Changing a minibinder against a YbaB/EbfC family protein

The starting design was a helical minibinder of 86 residues, modelled against a YbaB/EbfC DNA-binding family protein from Pseudonocardiaceae.

Target sequence, possibly one domain of the protein: MTDPLANVQRLVDDWERDAEEKAARYESMRQEVERISITASAANGAVSVTVGPNGIPNAVSMTDGVSRLRPEQIAAAVMEAMGKAQAGYPAELARIVGGTVGPTPSGQHIVAVAERNFPQPEPDDRPAAPPRRRPGDDGDFTDDSFLR

Starting binder: SDEFWRKVQEILSMSDEELEEAFRKALEEAGEGEPLIKAAKALFELIDSGRGAIAYFTGDEKLLRKFDRATEIVRKVFIDVVKENQ

The two are predicted to dock like this:
Amino acid sequence: MTDPLANVQRLVDDWERDAEEKAARYESMRQEVERISITASAANGAVSVTVGPNGIPNAVSMTDGVSRLRPEQIAAAVMEAMGKAQAGYPAELARIVGGTVGPTPSGQHIVAVAERNFPQPEPDDRPAAPPRRRPGDDGDFTDDSFLR
Amino acid sequence: SDEFWRKVQEILSMSDEELEEAFRKALEEAGEGEPLIKAAKALFELIDSGRGAIAYFTGDEKLLRKFDRATEIVRKVFIDVVKENQ
């Protein structure tokens, strides 16, 4: 026969056990994020930029095609390729977060920050993306207390 | 989301005594029985998710230990409120 207090203690023990198992998923997520590598190109492939974790660029490569470009065109191609690579970062992060920690409030926040930092412009018909002032905000804790 | 992160920042800004008082108020306002259990689970899940986000963004061990203590506080307060309701 289980009294209500013993039942509550069992609930909390179960919740803590589930949280400890989830910690391994956060470590897996961290390791996968460390391996992110996204490469994009500009100037018909003459310039490529690779970005790693947090969208930080870590490689630039060029082909002989850059010999037909002026220095200012090469600089613009580097910036274009970098922007394209960075724009792919939130989707790659979302894939990793979804496959490791799932649709948790922390996972949603992690992805929302990346989307704010690297907005995905529309091709062809693109207004300036809003500044990084607001990610999505449909969290469970919208009230003035921890519970509402 | 912005509301989730705001609540994480609030936890970081509170002393252990302030956390205990805030968690007790929230649980007492939830009522008894199933509403109390749902409220305690929501607090526990908020703290756990916050810890994960802190680990991801900074990994600062002081902040992680703050959230570990918050987990112990919500456990204690939840049990205390159940005892008081019997």
């Amino acid at each position: 026969m289980t009294d209500p207090l013993a039942n509550v203690q069992r609930l909390v023990d179960d919740w803590e056990r589930d949280a400890e198992e989830k910690a391994a998923r956060y470590e897996s997520m961290r390791q996968e994020v460390e391996r992110i590598s996204i490469t994009a190109s500009a100037a018909n492939g003459a310039v490529s930029v690779t970005v790693g974790p947090n969208g930080i660029p870590n490689a630039v490569s060029m082909t002989d095609g850059v010999s037909r470009l002026r220095p200012e065109q090469i600089a613009a191609a580097v910036m274009e390729a970098m922007g394209k690579a960075q724009a792919g970062y939130p989707a790659e992060l979302a894939r990793i977060v979804g496959g490791t920690v799932g649709p948790t409030p922390s996972g949603q926040h992690i992805v929302a920050v990346a989307e704010r930092n690297f907005p995905q412009p529309e091709p062809d018909d693109r207004p300036a993306a809003p500044p990084r002032r607001r990610p999505g905000d449909d969290g469970d804790f919208t009230d003035d207390s921890f519970l509402r | 989301s912005d509301e989730f992160w705001r609540k994480v920042q609030e936890i970081l800004s509170m002393s252990d005594e302030e956390l205990e008082e805030a968690f007790r108020k929230a649980l007492e306002e939830a009522g008894e029985g199933e509403p109390l259990i749902k409220a305690a689970k929501a607090l526990f899940e908020l703290i756990d998710s916050g810890r994960g986000a802190i680990a991801y963004f900074t990994g600062d061990e002081k902040l992680l230990r703050k959230f570990d203590r918050a987990t112990e506080i919500v456990r204690k307060v939840f049990i205390d409120v159940v005892k008081e309701n019997q």

The binder's third and fourth helices lay against the target's N-terminal helix, with I37, A40, K41, F44 and F78 around target W15. Binder F4, W5 and F57 met the target around H109, while binder Y56 reached target M29 and I110. Other binder residues touched F146 and L147 in the target's tail. All structures and outcomes here were computed, with each verdict coming from a prediction model's rating of the interface and none from an experiment. Each step changed the binder and was compared with the parent sequence, meaning the best design up to that point.

Step 1, E3→N, was predicted to be tolerated. The glutamate in the first helix had only grazed target D143, and the asparagine grazed target F141 instead. A backbone hydrogen bond between binder S1 and target H109 disappeared at no apparent cost. The parent sequence was kept.

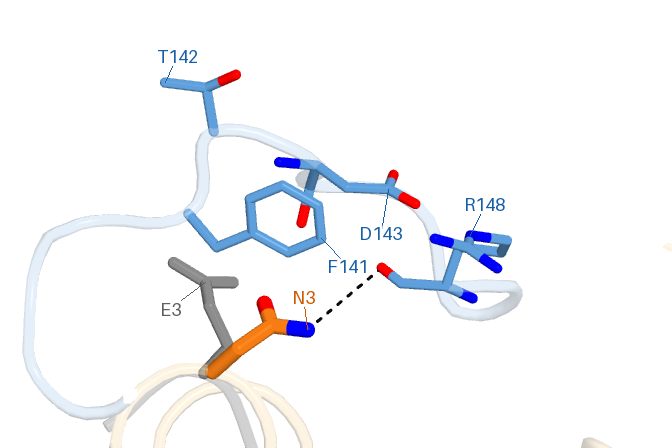
E3→N near target F141, T142, D143 and R148, with the old side chain gray, the new one orange and target residues blue. Dashes in these pictures mark polar contacts in a single prediction; the text counts only contacts that most of the models share.

Step 2, S1→Q + Y56→M, was far inferior by the score and was discarded. Q1 rested against target H109 in place of the serine's backbone hydrogen bond. M56 kept the tyrosine's contacts with target M29 and I110 and added V33, but the binder shifted. A flexible chain may brace this hydrophobic patch less well than a ring, although either change could have been responsible.

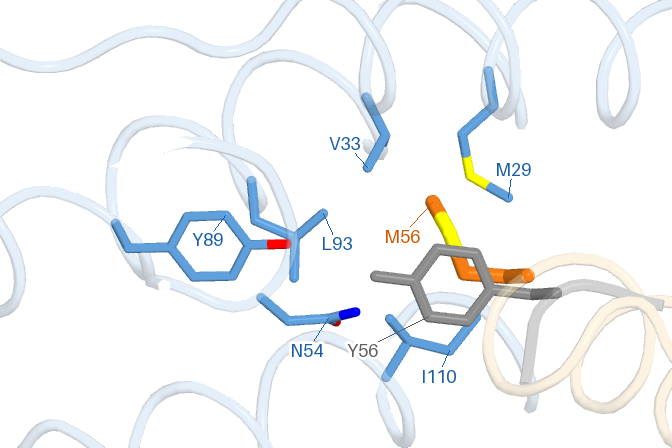
Y56→M among target M29, V33, Y89, L93 and I110.

Step 3, W5→L, was predicted to be damaging and was dropped. Both side chains touched target H109 from the first helix, and the S1 hydrogen bond was lost. Since that loss had been harmless in step 1, the likelier explanation is that leucine covered the histidine less well than the broad indole.

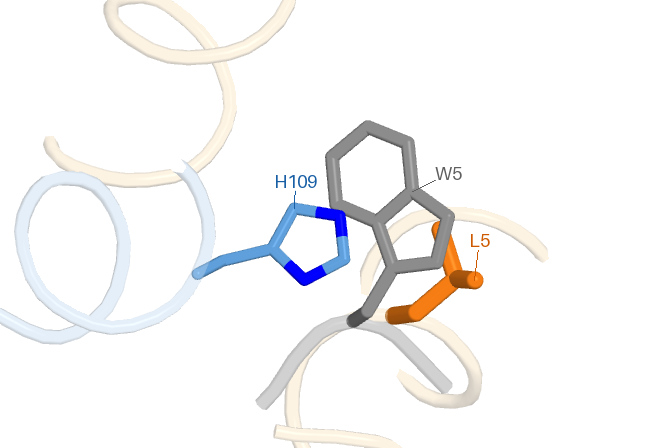
W5→L beside target H109.

Step 4, K41→E, left the score about level, so the parent sequence stayed. Lysine and glutamate both leaned on target W15, while binder F44 traded target E16 and A19 for V12. The tolerated charge reversal suggests that this contact relied on the carbon portion of the side chain.

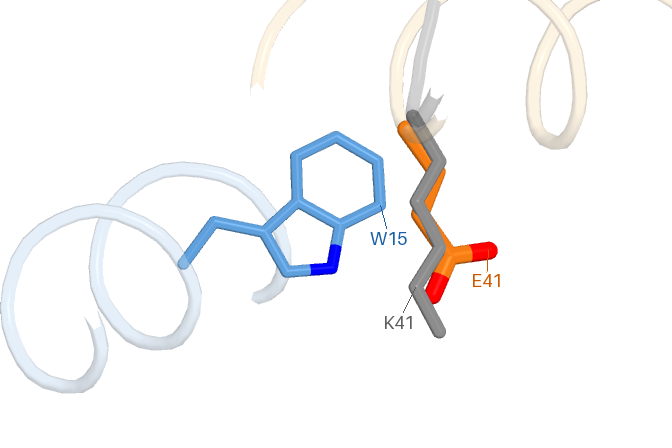
K41→E next to target W15.

In step 5, L46→F was predicted to be tolerated. The leucine in the third helix had brushed target F141 and F146, and the phenylalanine settled against F146. Binder S49 also gained hydrogen bonds to target S106. These extra contacts brought no clear benefit, and the change was not kept.

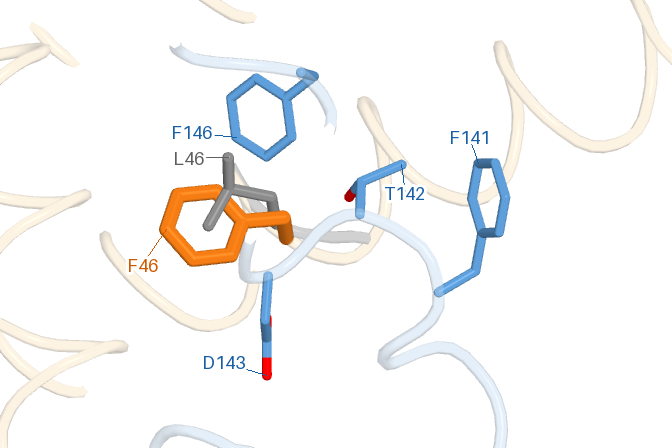
L46→F near target F141, T142, D143 and F146.

Step 6, Y56→F + T71→K, scored much like the parent sequence, which remained in place. F56 retained target M29 and I110 and added V33, suggesting that the tyrosine hydroxyl was dispensable. Position 71, in the fourth helix, stayed peripheral, skimming target E16 as threonine and both E16 and A19 as lysine.

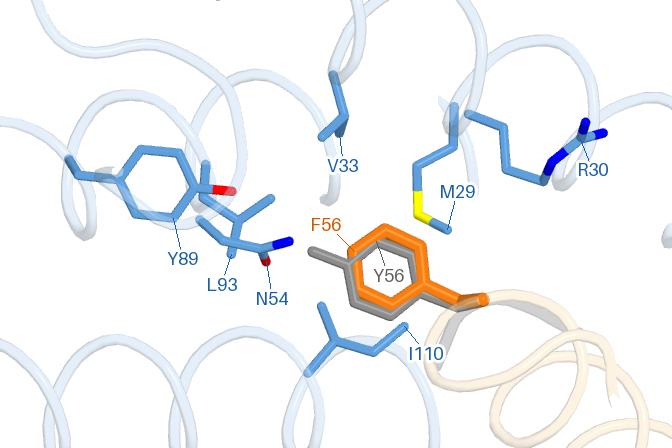
Y56→F among target M29, R30, V33, L93 and I110.

Step 7, Y56→F + F78→K, was predicted to be severely damaging and was rejected. The model could not place the binder reliably, so there were no new contacts to interpret. Because Y56→F had just been tolerated, suspicion fell on K78, which put a charge where phenylalanine had nestled among the target's hydrophobic V8, V12 and W15.

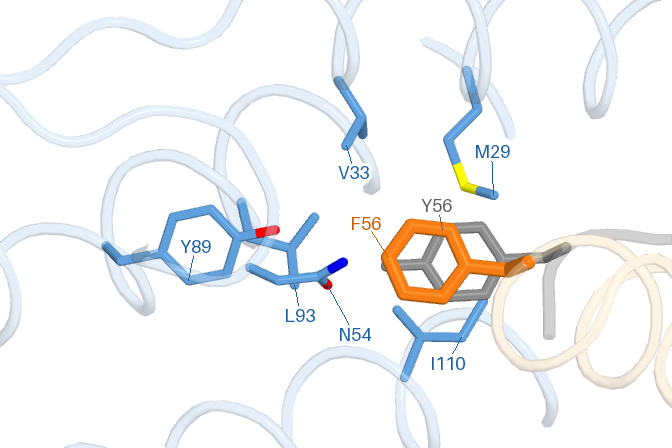
Y56→F near target M29, V33, Y89, L93 and I110.

Step 8, E3→S + F78→L, was inferior by the score and was also set aside. S3 made no consistent target contact, but its predecessor had made hardly any. L78 kept target V8 while losing V12 and W15, and binder A40 and K41 lost W15 too. The smaller side chain probably left this hydrophobic cluster underfilled, though it was not tested alone.

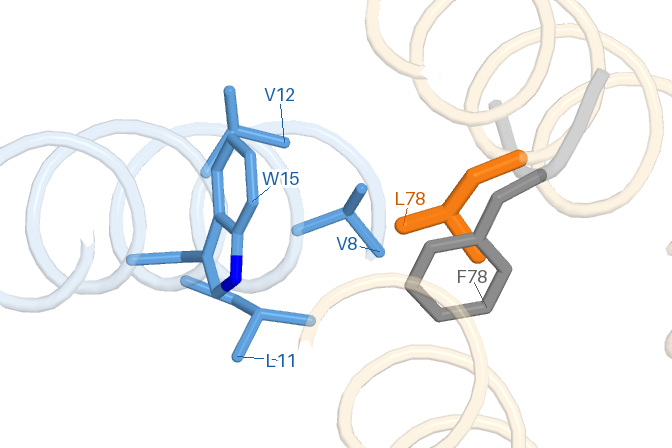
F78→L facing target V8, L11, V12 and W15.

Step 9, V82→Y, came out as predicted to be tolerated. Valine had touched target V8 from the fourth helix, and tyrosine extended the contact to P4 and L5. There was evidently room for a ring, but no clear reward, so valine stayed.

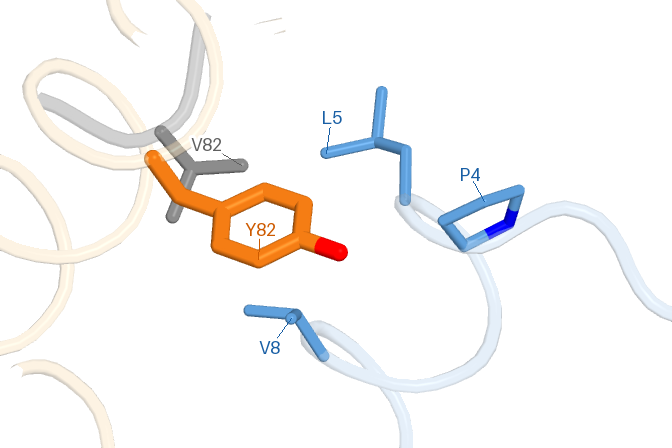
V82→Y beside target P4, L5 and V8.

Step 10, F57→V + Q86→I, was far inferior by the score and was not adopted. F57 had spanned target H109, I110 and V113, whereas the short valine held none of them. The terminal residue 86 only brushed the target in either form, making the missing ring the more plausible cause.

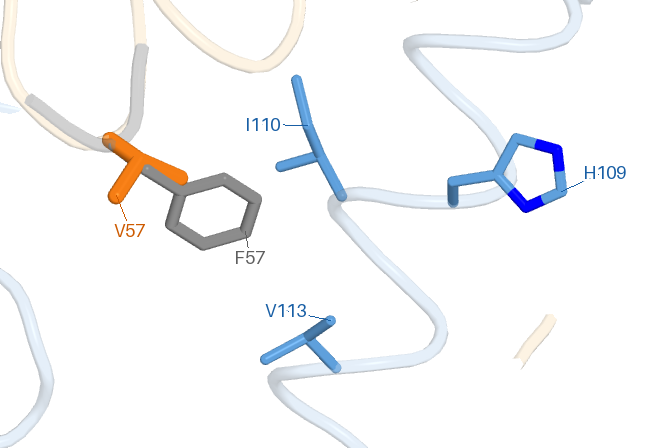
F57→V opposite target H109, I110 and V113.

Step 11, S49→Q + I79→F, was predicted to be advantageous and became the parent sequence. Both original residues had been almost out of reach of the target. Q49, in the third helix, now lay against target P105 and hydrogen bonded to the S106 backbone, while F79, in the fourth, covered target L5 and V8. The binder shifted, giving up the salt bridge from its D48 to target K22. Longer side chains seem to have closed gaps with suitable chemistry, but the credit cannot be divided between them.

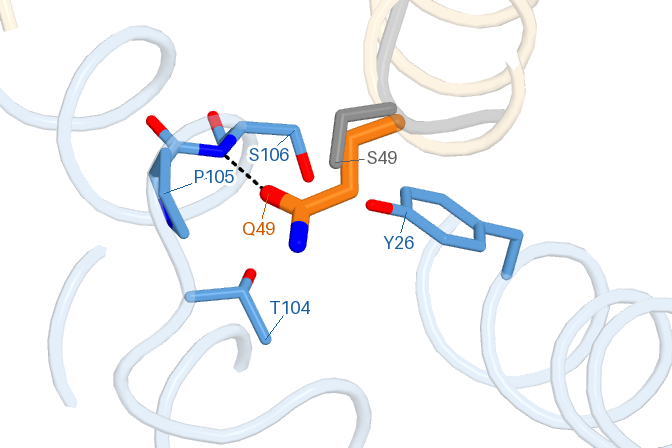
S49→Q near target Y26, T104, P105 and S106.

Step 12, F4→H, was inferior by the score, and phenylalanine was retained. F4 had covered target P105, S106 and H109. Histidine kept P105 and formed a hydrogen bond to S106, but lost H109 as the binder moved. The new polar bond apparently could not make up for the larger nonpolar ring.

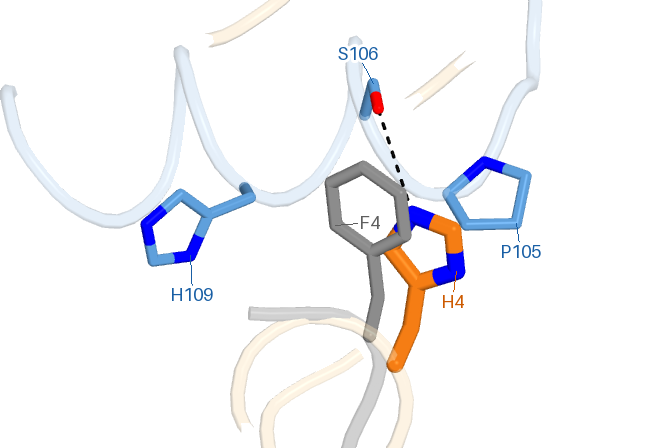
F4→H beside target P105, S106 and H109.

Step 13, Y56→L + R75→F, was predicted to be strongly damaging and was discarded. L56 lost hold of target M29 and I110. In the fourth helix, F75 touched target V12, W15 and E16 but could not reproduce the arginine's salt bridge to E16. The binder also shifted, taking its F4 off target P105 and H109. Either change could have started this rearrangement.

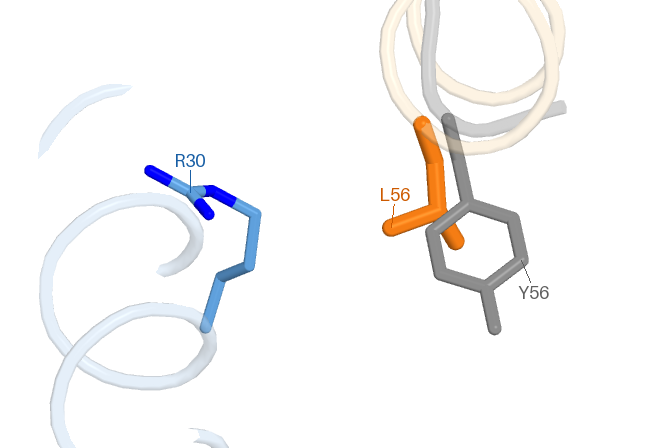
Y56→L near target R30, with the old binder superimposed on the new pose.

Step 14, G52→V + Y56→K, scored far below the parent sequence and was dropped. G52 had sat just within reach of target Y26, but neither new residue kept a stable target contact. The binder moved, and its F4 left target P105, S106 and H109. Lysine is a poor chemical match for target M29 and I110, though a branched valine in the helix may also have contributed.

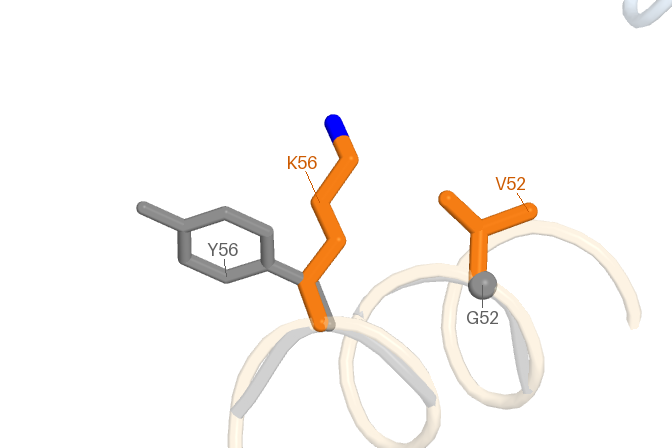
G52→V + Y56→K, with the old binder superimposed on the new pose and no target residue near enough to draw.

Step 15, I37→T + K83→R, was predicted to be tolerated, leaving the parent sequence unchanged. T37 kept target W15 but lost L11, and R83 only skimmed target L5, where lysine had made firmer contact. Binder I11, F23 and L43 picked up target F146. Either the lost contacts mattered little or the gains offset them.

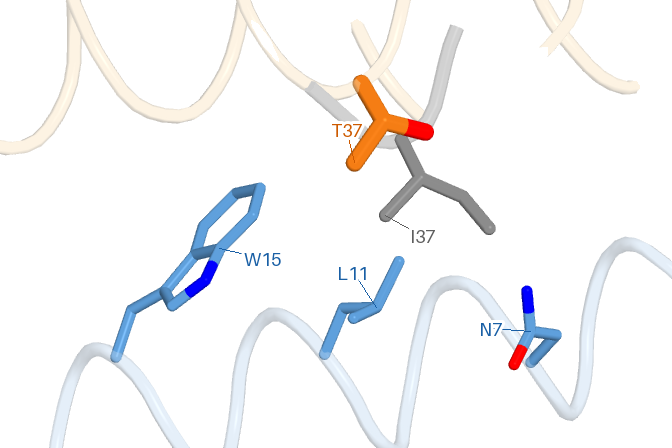
I37→T near target N7, L11 and W15.

Step 16, G52→F, was superior by the score and was carried forward. Where glycine had offered no side chain, phenylalanine reached from the third helix to target K22, A23 and Y26. Binder Q49 also gained hydrogen bonds to target Y26, T104 and S106. The ring probably filled an empty space and helped seat the nearby glutamine.

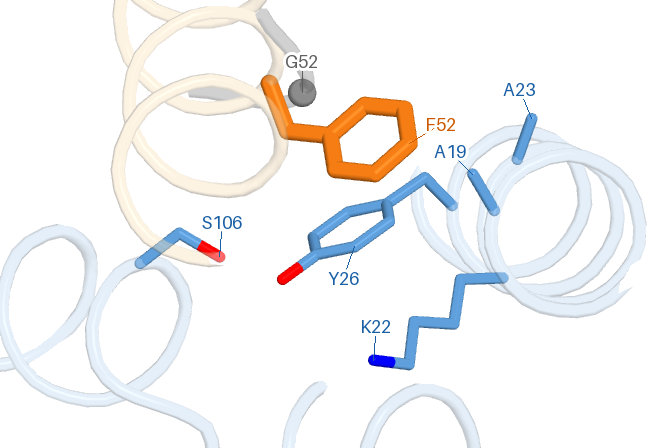
G52→F among target A19, K22, A23, Y26 and S106.

Step 17, Y56→F, was predicted to be tolerated, and the tyrosine stayed. Phenylalanine again preserved contact with target M29 and I110 and added V33. Made alone, the change supported the earlier inference that the hydroxyl contributed little.

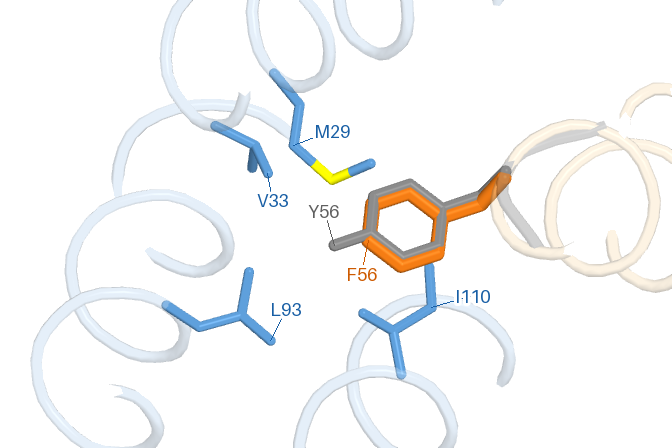
Y56→F by target M29, V33, L93 and I110, with the old binder superimposed on the new pose.

Step 18, F52→L + Y56→Q, was far inferior by the score and was rejected. L52 held target Y26 but lost K22 and A23, and binder Q49 lost its hydrogen bond to target T104. Q56 still touched target M29 and I110, but presented a polar amide to nonpolar side chains. The loss of either ring could have caused the decline.

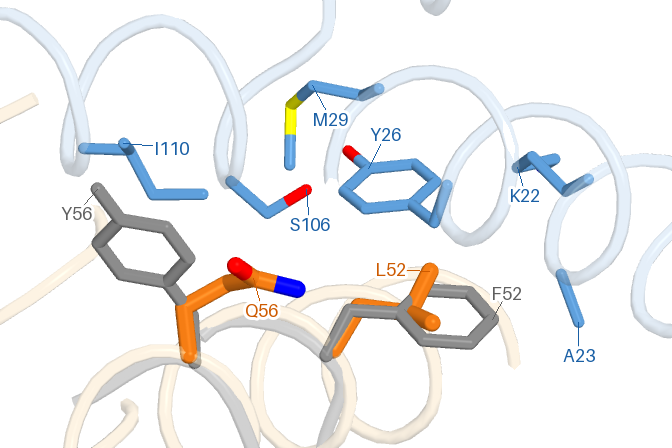
F52→L + Y56→Q near target K22, A23, Y26, M29, S106 and I110, with the old binder superimposed on the new pose.

The best design overall came from step 16 and carried S49→Q + G52→F + I79→F. It was superior to the start by the score, with a confidently predicted interface.

Final binder: SDEFWRKVQEILSMSDEELEEAFRKALEEAGEGEPLIKAAKALFELIDQGRFAIAYFTGDEKLLRKFDRATEIVRKVFFDVVKENQ

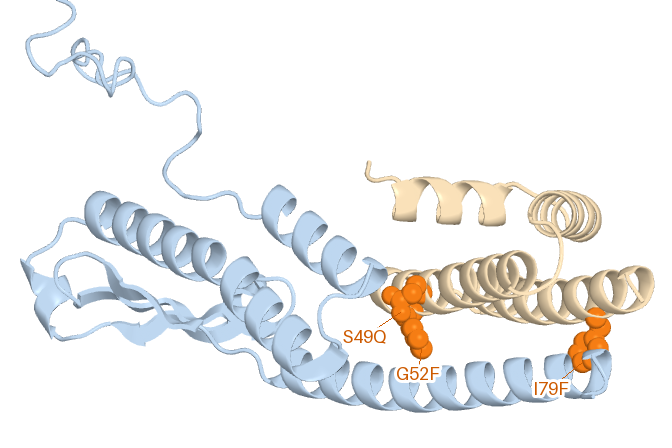
The final complex, with the target pale blue, the binder pale orange and side chains that differ from the start shown as orange spheres.

For this target, the predictions favor aromatic side chains spread over its helical surfaces. Binder F78 suits the patch formed by target V8, V12 and W15, with binder F44 also against W15 and F79 covering L5 and V8. Binder F4, W5 and F57 surround target H109, and F52 fills the space by target K22, A23 and Y26. Position 56 accepts tyrosine or phenylalanine against target M29 and I110. Every nonaromatic replacement there accompanied a large decline, though always alongside another change. The main polar contacts to preserve are binder Q49 with target Y26, T104 and S106, and binder R75 with target E16, although neither residue was tested alone.

The predictions argue against shrinking the rings at binder positions 4, 5, 52, 56, 57 and 78, or putting charge into the hydrophobic patches. They leave more freedom at positions 3, 37, 41, 46, 71, 82 and 83. They also give little reason to pursue the target's tail, where added contacts brought no clear gain and which was absent from the final design's main contacts.